Biochemist: The target is a haloacid dehalogenase, or possibly one domain of it, with this sequence: MIASRITKAILVDAVHVFVRKDGSIDGQLHALLKQYPHRKILLTGADDVQMERFGLLKMPYEVFTLKHHPEKSDPAYYRKMLDHFALTSHDVVYFEHDAQAVVSARSVGIRTFHYDQDAKDLLALKEFLDMHFECESA

The starting design is a minibinder of 93 residues: SVAAIERQVRRLARRFRRFLRSGQDPAERQALQREAQRLVRQLEPYDLDRADRLERRLYRLGKLALEANGNPANIAEGLRFLRKNFPDIAAED

Folding the sequences together gives this model.
């Protein structure tokens, strides 16, 4: 019997990826995410002031934060996030712009794509997501 | 104040320089990253554009610090980045 693992959520870095500091959403990225039926969760470190300033209270997806305690650079951020949603690291895929956060997420077993905030390579991101979802259908 | 935050930014840049010139201790690298994030947050209420420019500089420096781990070419690139982007501490050399 082959055990099948199905991705339950796509974790999305918020500021510099899904949203800009002025609160505007990256429309092409949002359109890409709409192609997938999976739950989307925005991950941020934002405190209450930053949540308002960066427009994170008005996002189309659920937003998770620990208000910098701890930062995404600390693996405990991702462990607490998974516990909060009752998910395991195998239940999610993630993309993130911050190299330290990428290392941090990978250290707890989260499949993580490093999405360069300047290059904004949506094709490479789509390939990453599709690759993981193709494995699920096999 | 902004002046106090900028003074702390210069101190942080000196810590990054020392880190690059030494054994690249992973615990110090993480401490540098935490302090970088804290200073950007402190600056945001005063000047969001200035905080964003600081964040981009410190992000690039943090990435170079992460990549420096035992790689002489990457260490040299980090030191060049510091000289170009943090000129106040470059003048100390």

How does it sit on the target?

Structural biologist: Every structure here is predicted, and every outcome comes from comparing computed interfaces, with nothing measured. The binder lays its second and third helices across a largely polar surface of loops and helices. On helix 2, binder R29 and Q33 meet target Q100, while binder Q37 rests against target E71. Binder R41 reaches target Q50, H68 and E71, and binder E44 pairs with target K21.

On helix 3, binder D52 and E55 also form salt bridges to target K21, and binder R56 engages target Q117 and D118. Binder Y59 lies by target H97 and D98, and binder L66 covers a small nonpolar patch formed by target A99 and V103.

Biochemist: What happens with Y59→W and L66→F together in the binder?

Structural biologist: Predicted binding is reduced, so the starting design stays. The tyrosine hydrogen-bonds to the backbone of target H97 and leans on D98, while the leucine fits against target A99 and V103. Both replacements are bulkier and might crowd helix 3 against the target. However, the variant has no reliable placement, and this pair alone cannot show which swap is responsible.

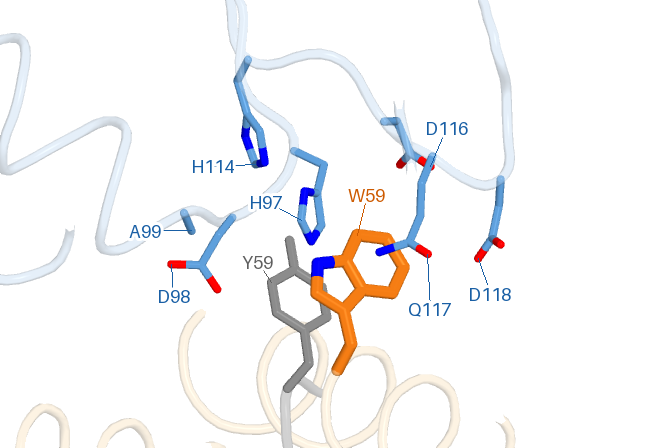
Binder Y59→W near target H97, D98 and Q117, with the old side chain in gray, the new one in orange and target residues in blue. The close-ups each come from a single predicted structure, whose polar contacts are dashed; some don't hold up in repeat predictions, and the text doesn't count them.

Biochemist: What about Q33→A with R41→I, on helix 2?

Structural biologist: That gives a large predicted loss, and neither swap is kept. Binder Q33 originally touches target Q100. Binder R41 lies against target Q50 and H68, hydrogen-bonds to that histidine and forms a salt bridge with target E71. Alanine and isoleucine are shorter and have no polar side-chain groups to offer. Lost polar contacts are a plausible cause, though the new pose is uncertain and the swaps cannot be separated.

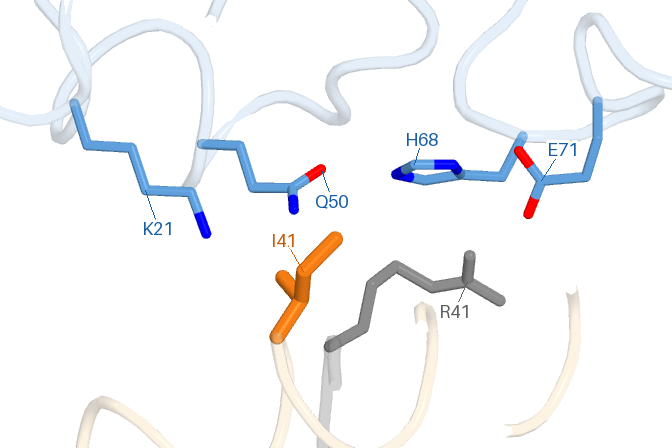
Binder R41→I near target Q50, H68 and E71, with the variant laid onto the earlier design's pose.

Biochemist: How does D49→G fare, on helix 3?

Structural biologist: It scores below the starting design and is dropped. Binder D49 has no consistent partner on the target, and the variant cannot be placed with confidence, so contacts don't explain the result. Glycine's flexibility may make the helix less stable.

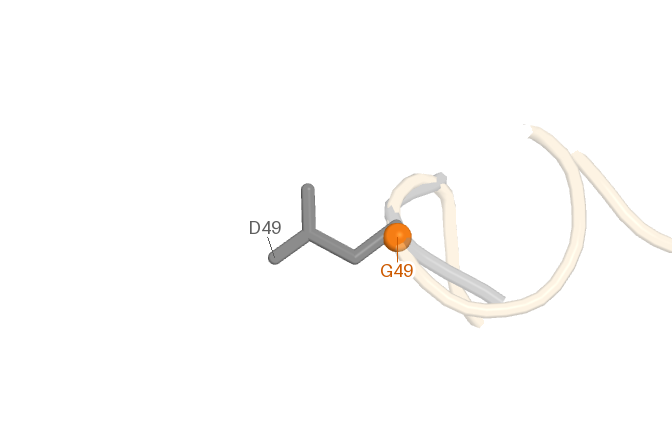
Binder D49→G, with no target residue close enough to be drawn.

Biochemist: And Q33→H on its own?

Structural biologist: The modelled interface improves, making this the best design so far. The glutamine only rests against target Q100. The histidine keeps that contact and also lies against target D98, forming a hydrogen bond to it. Its ring offers both a flat surface and a hydrogen-bond donor, which probably suits a spot between an amide and a carboxylate. Elsewhere, binder K63 comes into contact with target H114.

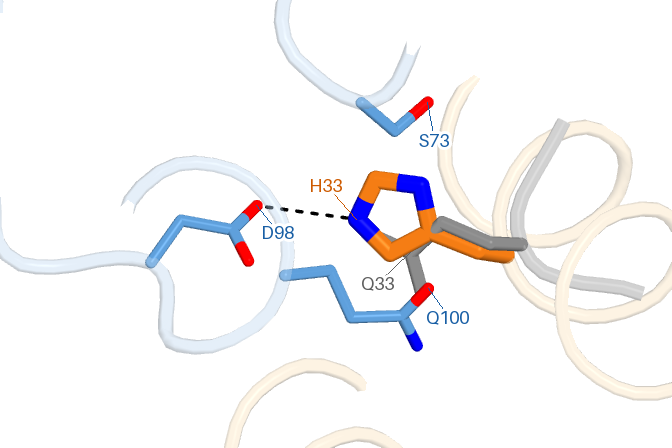
Binder Q33→H with target S73, D98 and Q100.

Biochemist: With H33 in the binder, what does K63→E do?

Structural biologist: It is predicted to boost binding, and E63 is carried forward too. On helix 3, the lysine touches target A99 and H114, whereas the glutamate touches only A99. Binder Y59 also stops leaning on target H97. Since contacts are only lost, they don't account for the gain. One possibility is that an acid relieves repulsion within this arginine- and lysine-rich binder helix.

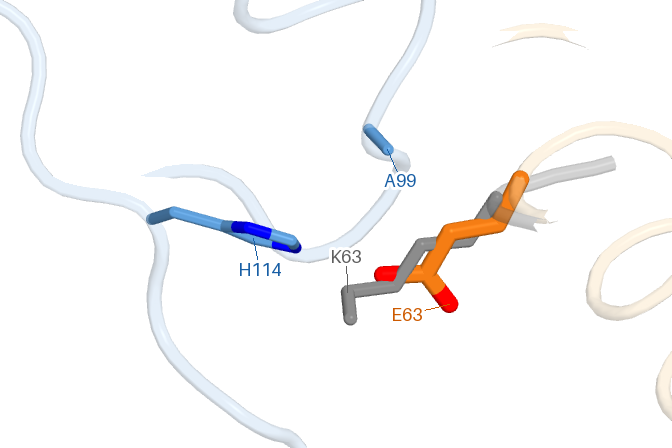
Binder K63→E beside target A99 and H114.

Biochemist: What comes of R41→K?

Structural biologist: The modelled interface deteriorates sharply, so arginine stays. Lysine still touches target H68 and finds a salt bridge with target D47, but it gives up the bridge to E71, the hydrogen bond to H68 and the contact with Q50. Binder Y59 regains its contact with target H97, without rescuing the variant. Positive charge alone seems insufficient here. Arginine's longer reach and broad guanidinium group probably let it serve several neighbours at once.

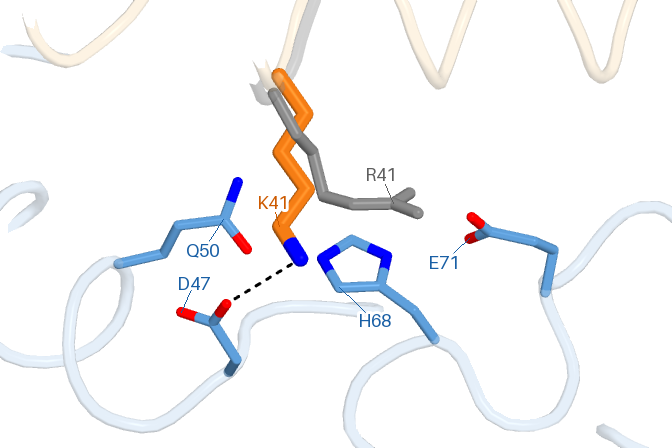
Binder R41→K among target D47, Q50, H68 and E71.

Biochemist: What about L48→M, early in helix 3?

Structural biologist: Predicted binding is essentially unchanged, and the leucine is retained. It rests against target K21, while methionine lies against target R53 and F54. The swap appears to trade one packing contact for another of similar worth.

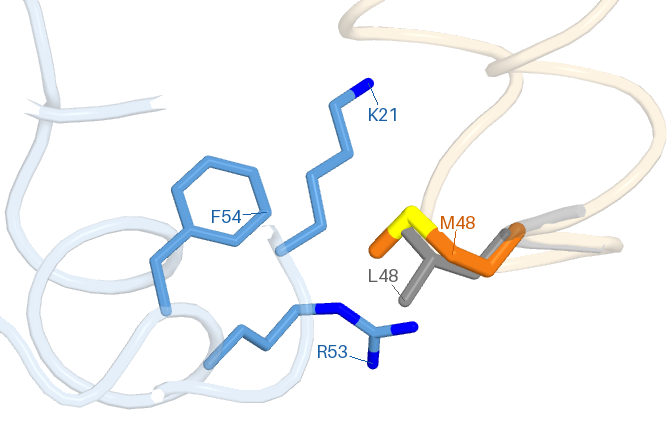
Binder L48→M with target K21, R53 and F54.

Biochemist: And R34→L, on helix 2?

Structural biologist: It scores about level with the best design so far and is not adopted. The arginine only grazes target S73. Leucine settles against target E71, while binder R41 loses touch with target Q50. These small changes may offset each other, or neither may matter much.

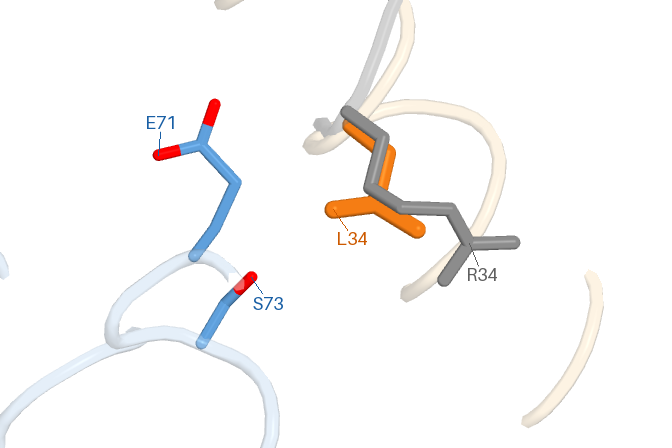
Binder R34→L near target E71 and S73.

Biochemist: How does E55→N turn out?

Structural biologist: It is predicted to diminish binding greatly, so glutamate remains. From helix 3, binder E55 lies against target H16, hydrogen-bonds to it and forms a salt bridge with target K21. Asparagine is shorter and neutral, so it cannot supply that charge pairing and may fall short of the histidine. That is an inference from the old contacts, because the variant has no dependable pose.

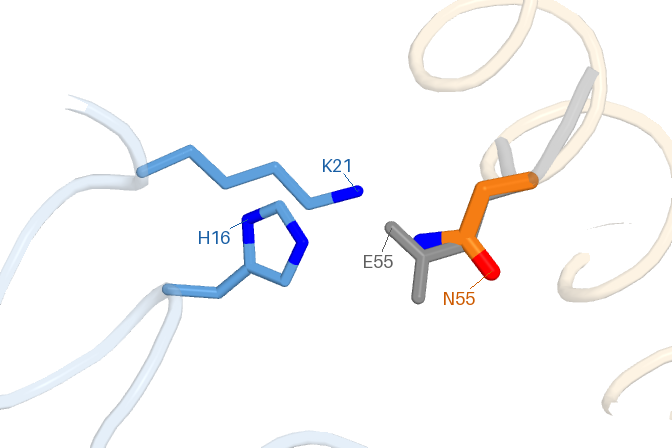
Binder E55→N near target H16 and K21, with the variant laid onto the earlier design's pose.

Biochemist: What happens when Y59→N is combined with E63→D?

Structural biologist: The variant scores far below the best design so far and is set aside. Binder Y59 sits against target D98, and binder E63 against target A99. After the swaps, the asparagine only brushes target H97 and Q117, and the aspartate scarcely reaches A99. Both side chains are shorter, which suggests that helix 3 needs reach along this stretch, although the loss cannot be assigned to either one.

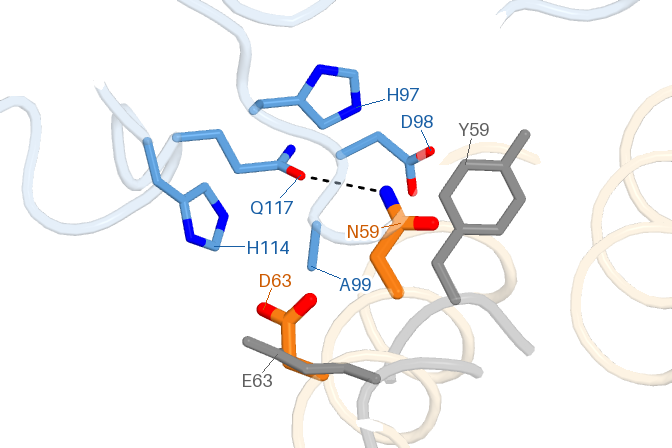
Binder Y59→N and E63→D with target H97, D98, A99 and Q117.

Biochemist: What does L66→F do by itself?

Structural biologist: Predicted binding is greatly reduced, and leucine stays. The phenylalanine lies against target Q100 instead of the nonpolar A99 and V103. Binder R29 also loses its hydrogen bond to target Q100, and binder E63 loses contact with target A99. The rigid ring seems to fit the small patch poorly and to disturb its neighbours.

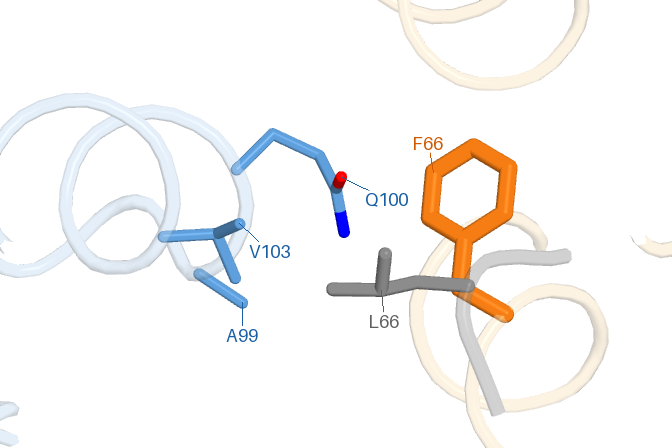
Binder L66→F beside target A99, Q100 and V103.

Biochemist: And L66→K at the same position?

Structural biologist: The predicted loss is large, so this is discarded as well. Target A99 and V103 offer leucine a hydrocarbon surface, but their side chains have nothing to satisfy lysine's charge. That mismatch is a likely cause, though the variant's placement is too uncertain to show where the lysine goes.

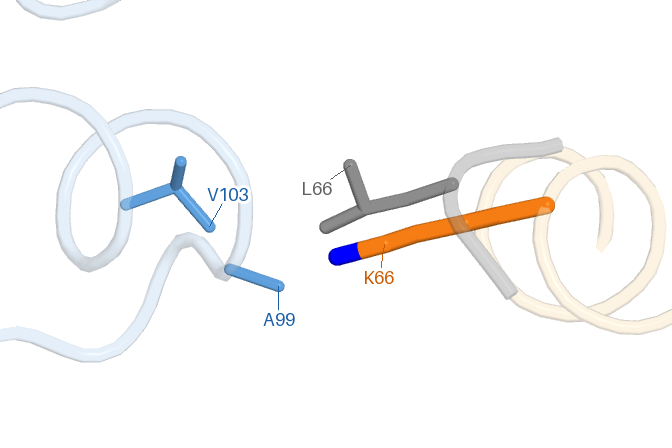
Binder L66→K with target A99 and V103.

Biochemist: Back on helix 2, how does R41→Y fare?

Structural biologist: It scores below the best design so far, which keeps its arginine. Tyrosine preserves the packing against target H68 but lacks the hydrogen bond to it, the contact with Q50 and the salt bridge with E71. As with lysine, touching the histidine appears to be insufficient. The neutral ring costs less than lysine does, another sign that charge is only part of what this position needs.

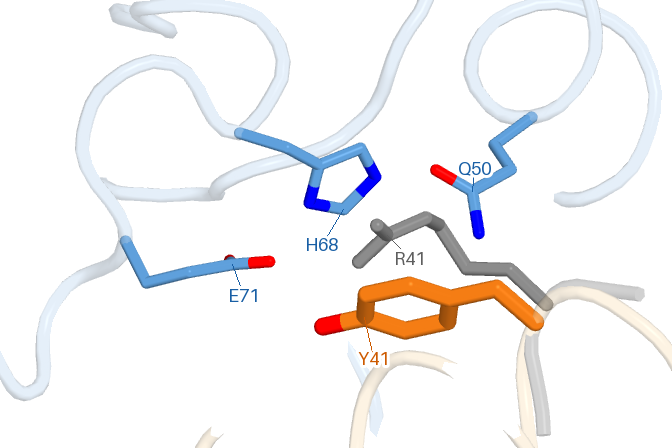
Binder R41→Y among target Q50, H68 and E71.

Biochemist: What about Q37→K, a turn away on that helix?

Structural biologist: That brings a predicted gain, and K37 joins H33 and E63 in the best design so far. Both glutamine and lysine rest against target E71, and the lysine shows no salt bridge in this variant. The new contacts arise elsewhere: binder H33 touches and hydrogen-bonds to target S73, and binder Y59 leans on target H97 again. A positive charge plausibly suits the area around target E71 and D98, and may help the helices settle.

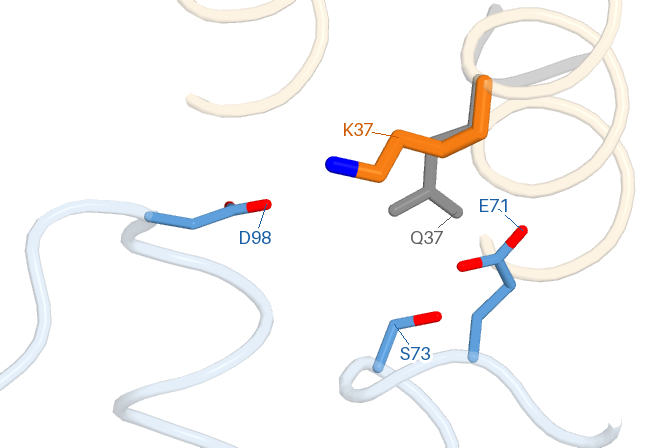
Binder Q37→K near target E71, S73 and D98.

Biochemist: What is the effect of L66→P?

Structural biologist: The modelled interface deteriorates severely, and the swap is rejected. At this stage, binder L66 touches target A99, Q100 and V103. Proline has less reach and lacks the backbone amide hydrogen that a helix uses, so it may both uncover the patch and distort helix 3. There is no trustworthy pose to confirm either effect.

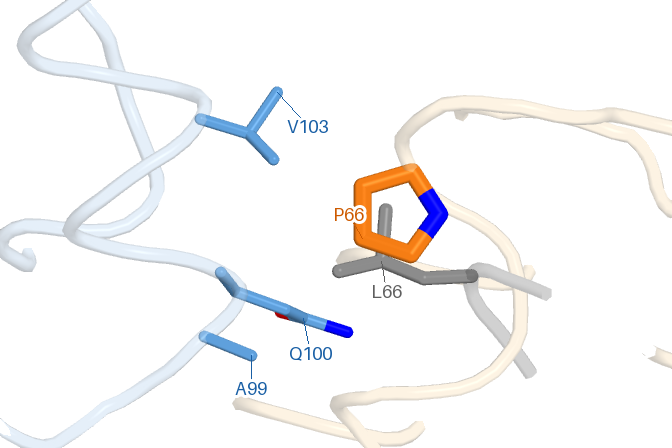
Binder L66→P with target A99, Q100 and V103.

Biochemist: And D88→E, on helix 5?

Structural biologist: Predicted binding stays about the same, so aspartate is kept. Neither residue makes a lasting contact with the target, and a swap that preserves charge away from the interface would be expected to do little.

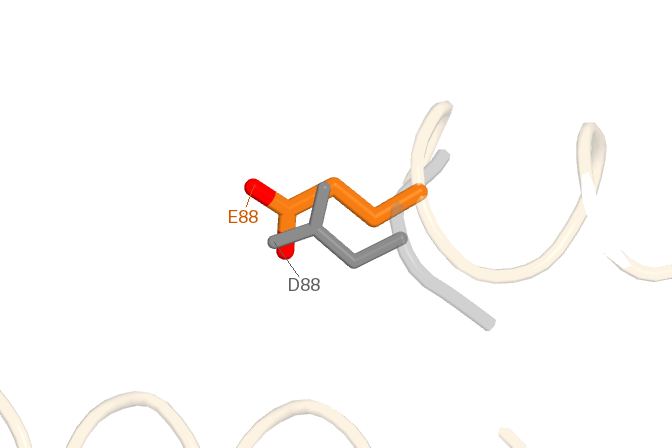
Binder D88→E, with no target residue near enough to be shown.

Biochemist: How does R29→E do, on helix 2?

Structural biologist: It is predicted to diminish binding and is not carried forward. Glutamate hydrogen-bonds to target Q100 just as arginine does, but other contacts shift. Binder K37 gains a salt bridge to target D98, binder E55 packs against target H16, and the backbone of binder G62 hydrogen-bonds to target Q100. Meanwhile, binder H33 loses its hydrogen bonds to target S73 and D98, and binder R56 loses its bond to target Q117. Those losses may outweigh the additions.

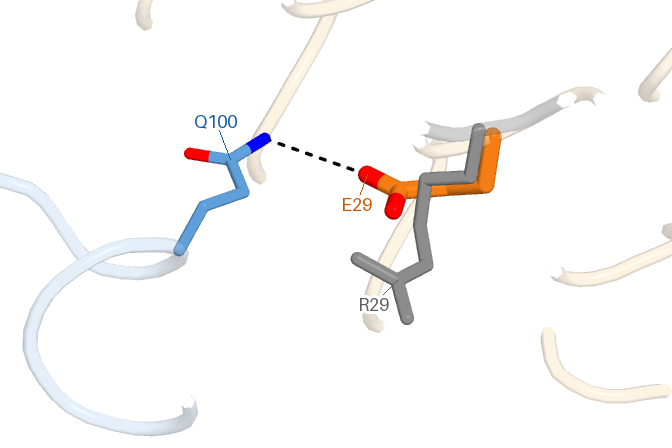
Binder R29→E beside target Q100.

Biochemist: What about R29→L together with Y59→E?

Structural biologist: Predicted binding is improved, and both swaps are kept. Binder L29 lies against target Q100, replacing the arginine's hydrogen bond with packing. Binder E59 keeps a hydrogen bond to target H97 but gives up the tyrosine's packing against H97 and D98. It also puts a negative charge near target D98, which would normally be unfavorable. However, binder K37 now forms a salt bridge with that aspartate, perhaps easing the repulsion, and binder D52 gains packing against target K21. Neither swap appears alone, so the credit belongs to the pair.

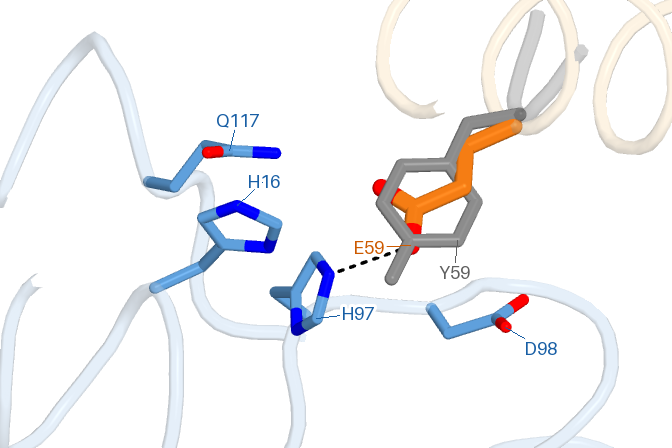
Binder Y59→E with target H16, H97, D98 and Q117.

Biochemist: Which design is best overall?

Structural biologist: It is the one carrying R29→L, Q33→H, Q37→K, Y59→E and K63→E. It scores far above the start, and its interface is predicted with confidence. Its sequence is: SVAAIERQVRRLARRFRRFLRSGQDPAELQALHREAKRLVRQLEPYDLDRADRLERRLERLGELALEANGNPANIAEGLRFLRKNFPDIAAED

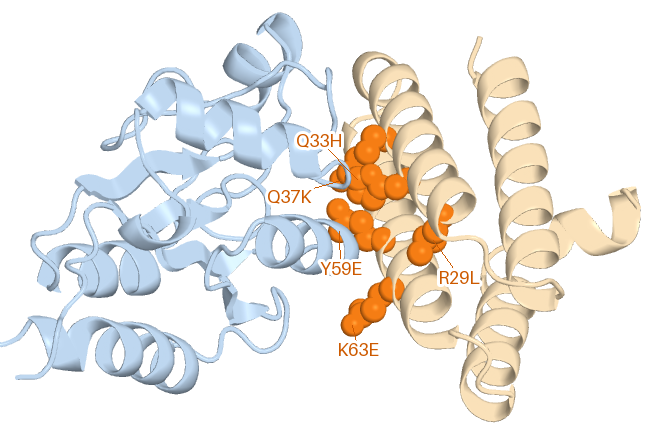
The whole final complex, with the target in pale blue, the binder in pale orange and the side chains that differ from the start as orange spheres.

Biochemist: So what does this target want from a binder?

Structural biologist: On helix 2, the predictions favor arginine at binder position 41, spanning target Q50, H68 and E71. They also favor histidine at 33, hydrogen-bonding to target S73 and D98, and lysine at 37, between the target's acidic E71 and D98.

On helix 3, they favor glutamate at binder position 55 for target H16 and K21, and leucine at 66 for target A99 and V103. Binder E44 and D52 also pair with target K21, and binder R56 with target D118, though no swap tests them. Glutamate is preferred to lysine at binder position 63, while L29 and E59 are supported only as a pair.

In the binder, the predictions argue against lysine or tyrosine at 41, asparagine at 55, and phenylalanine, lysine or proline at 66. They also disfavor glycine at 49, glutamate at 29, and shortening 59 and 63 together to asparagine and aspartate. Keeping a residue's charge or hydrophobicity is not enough at 41 or 66, where the modelled surface seems to need a particular length and shape as well.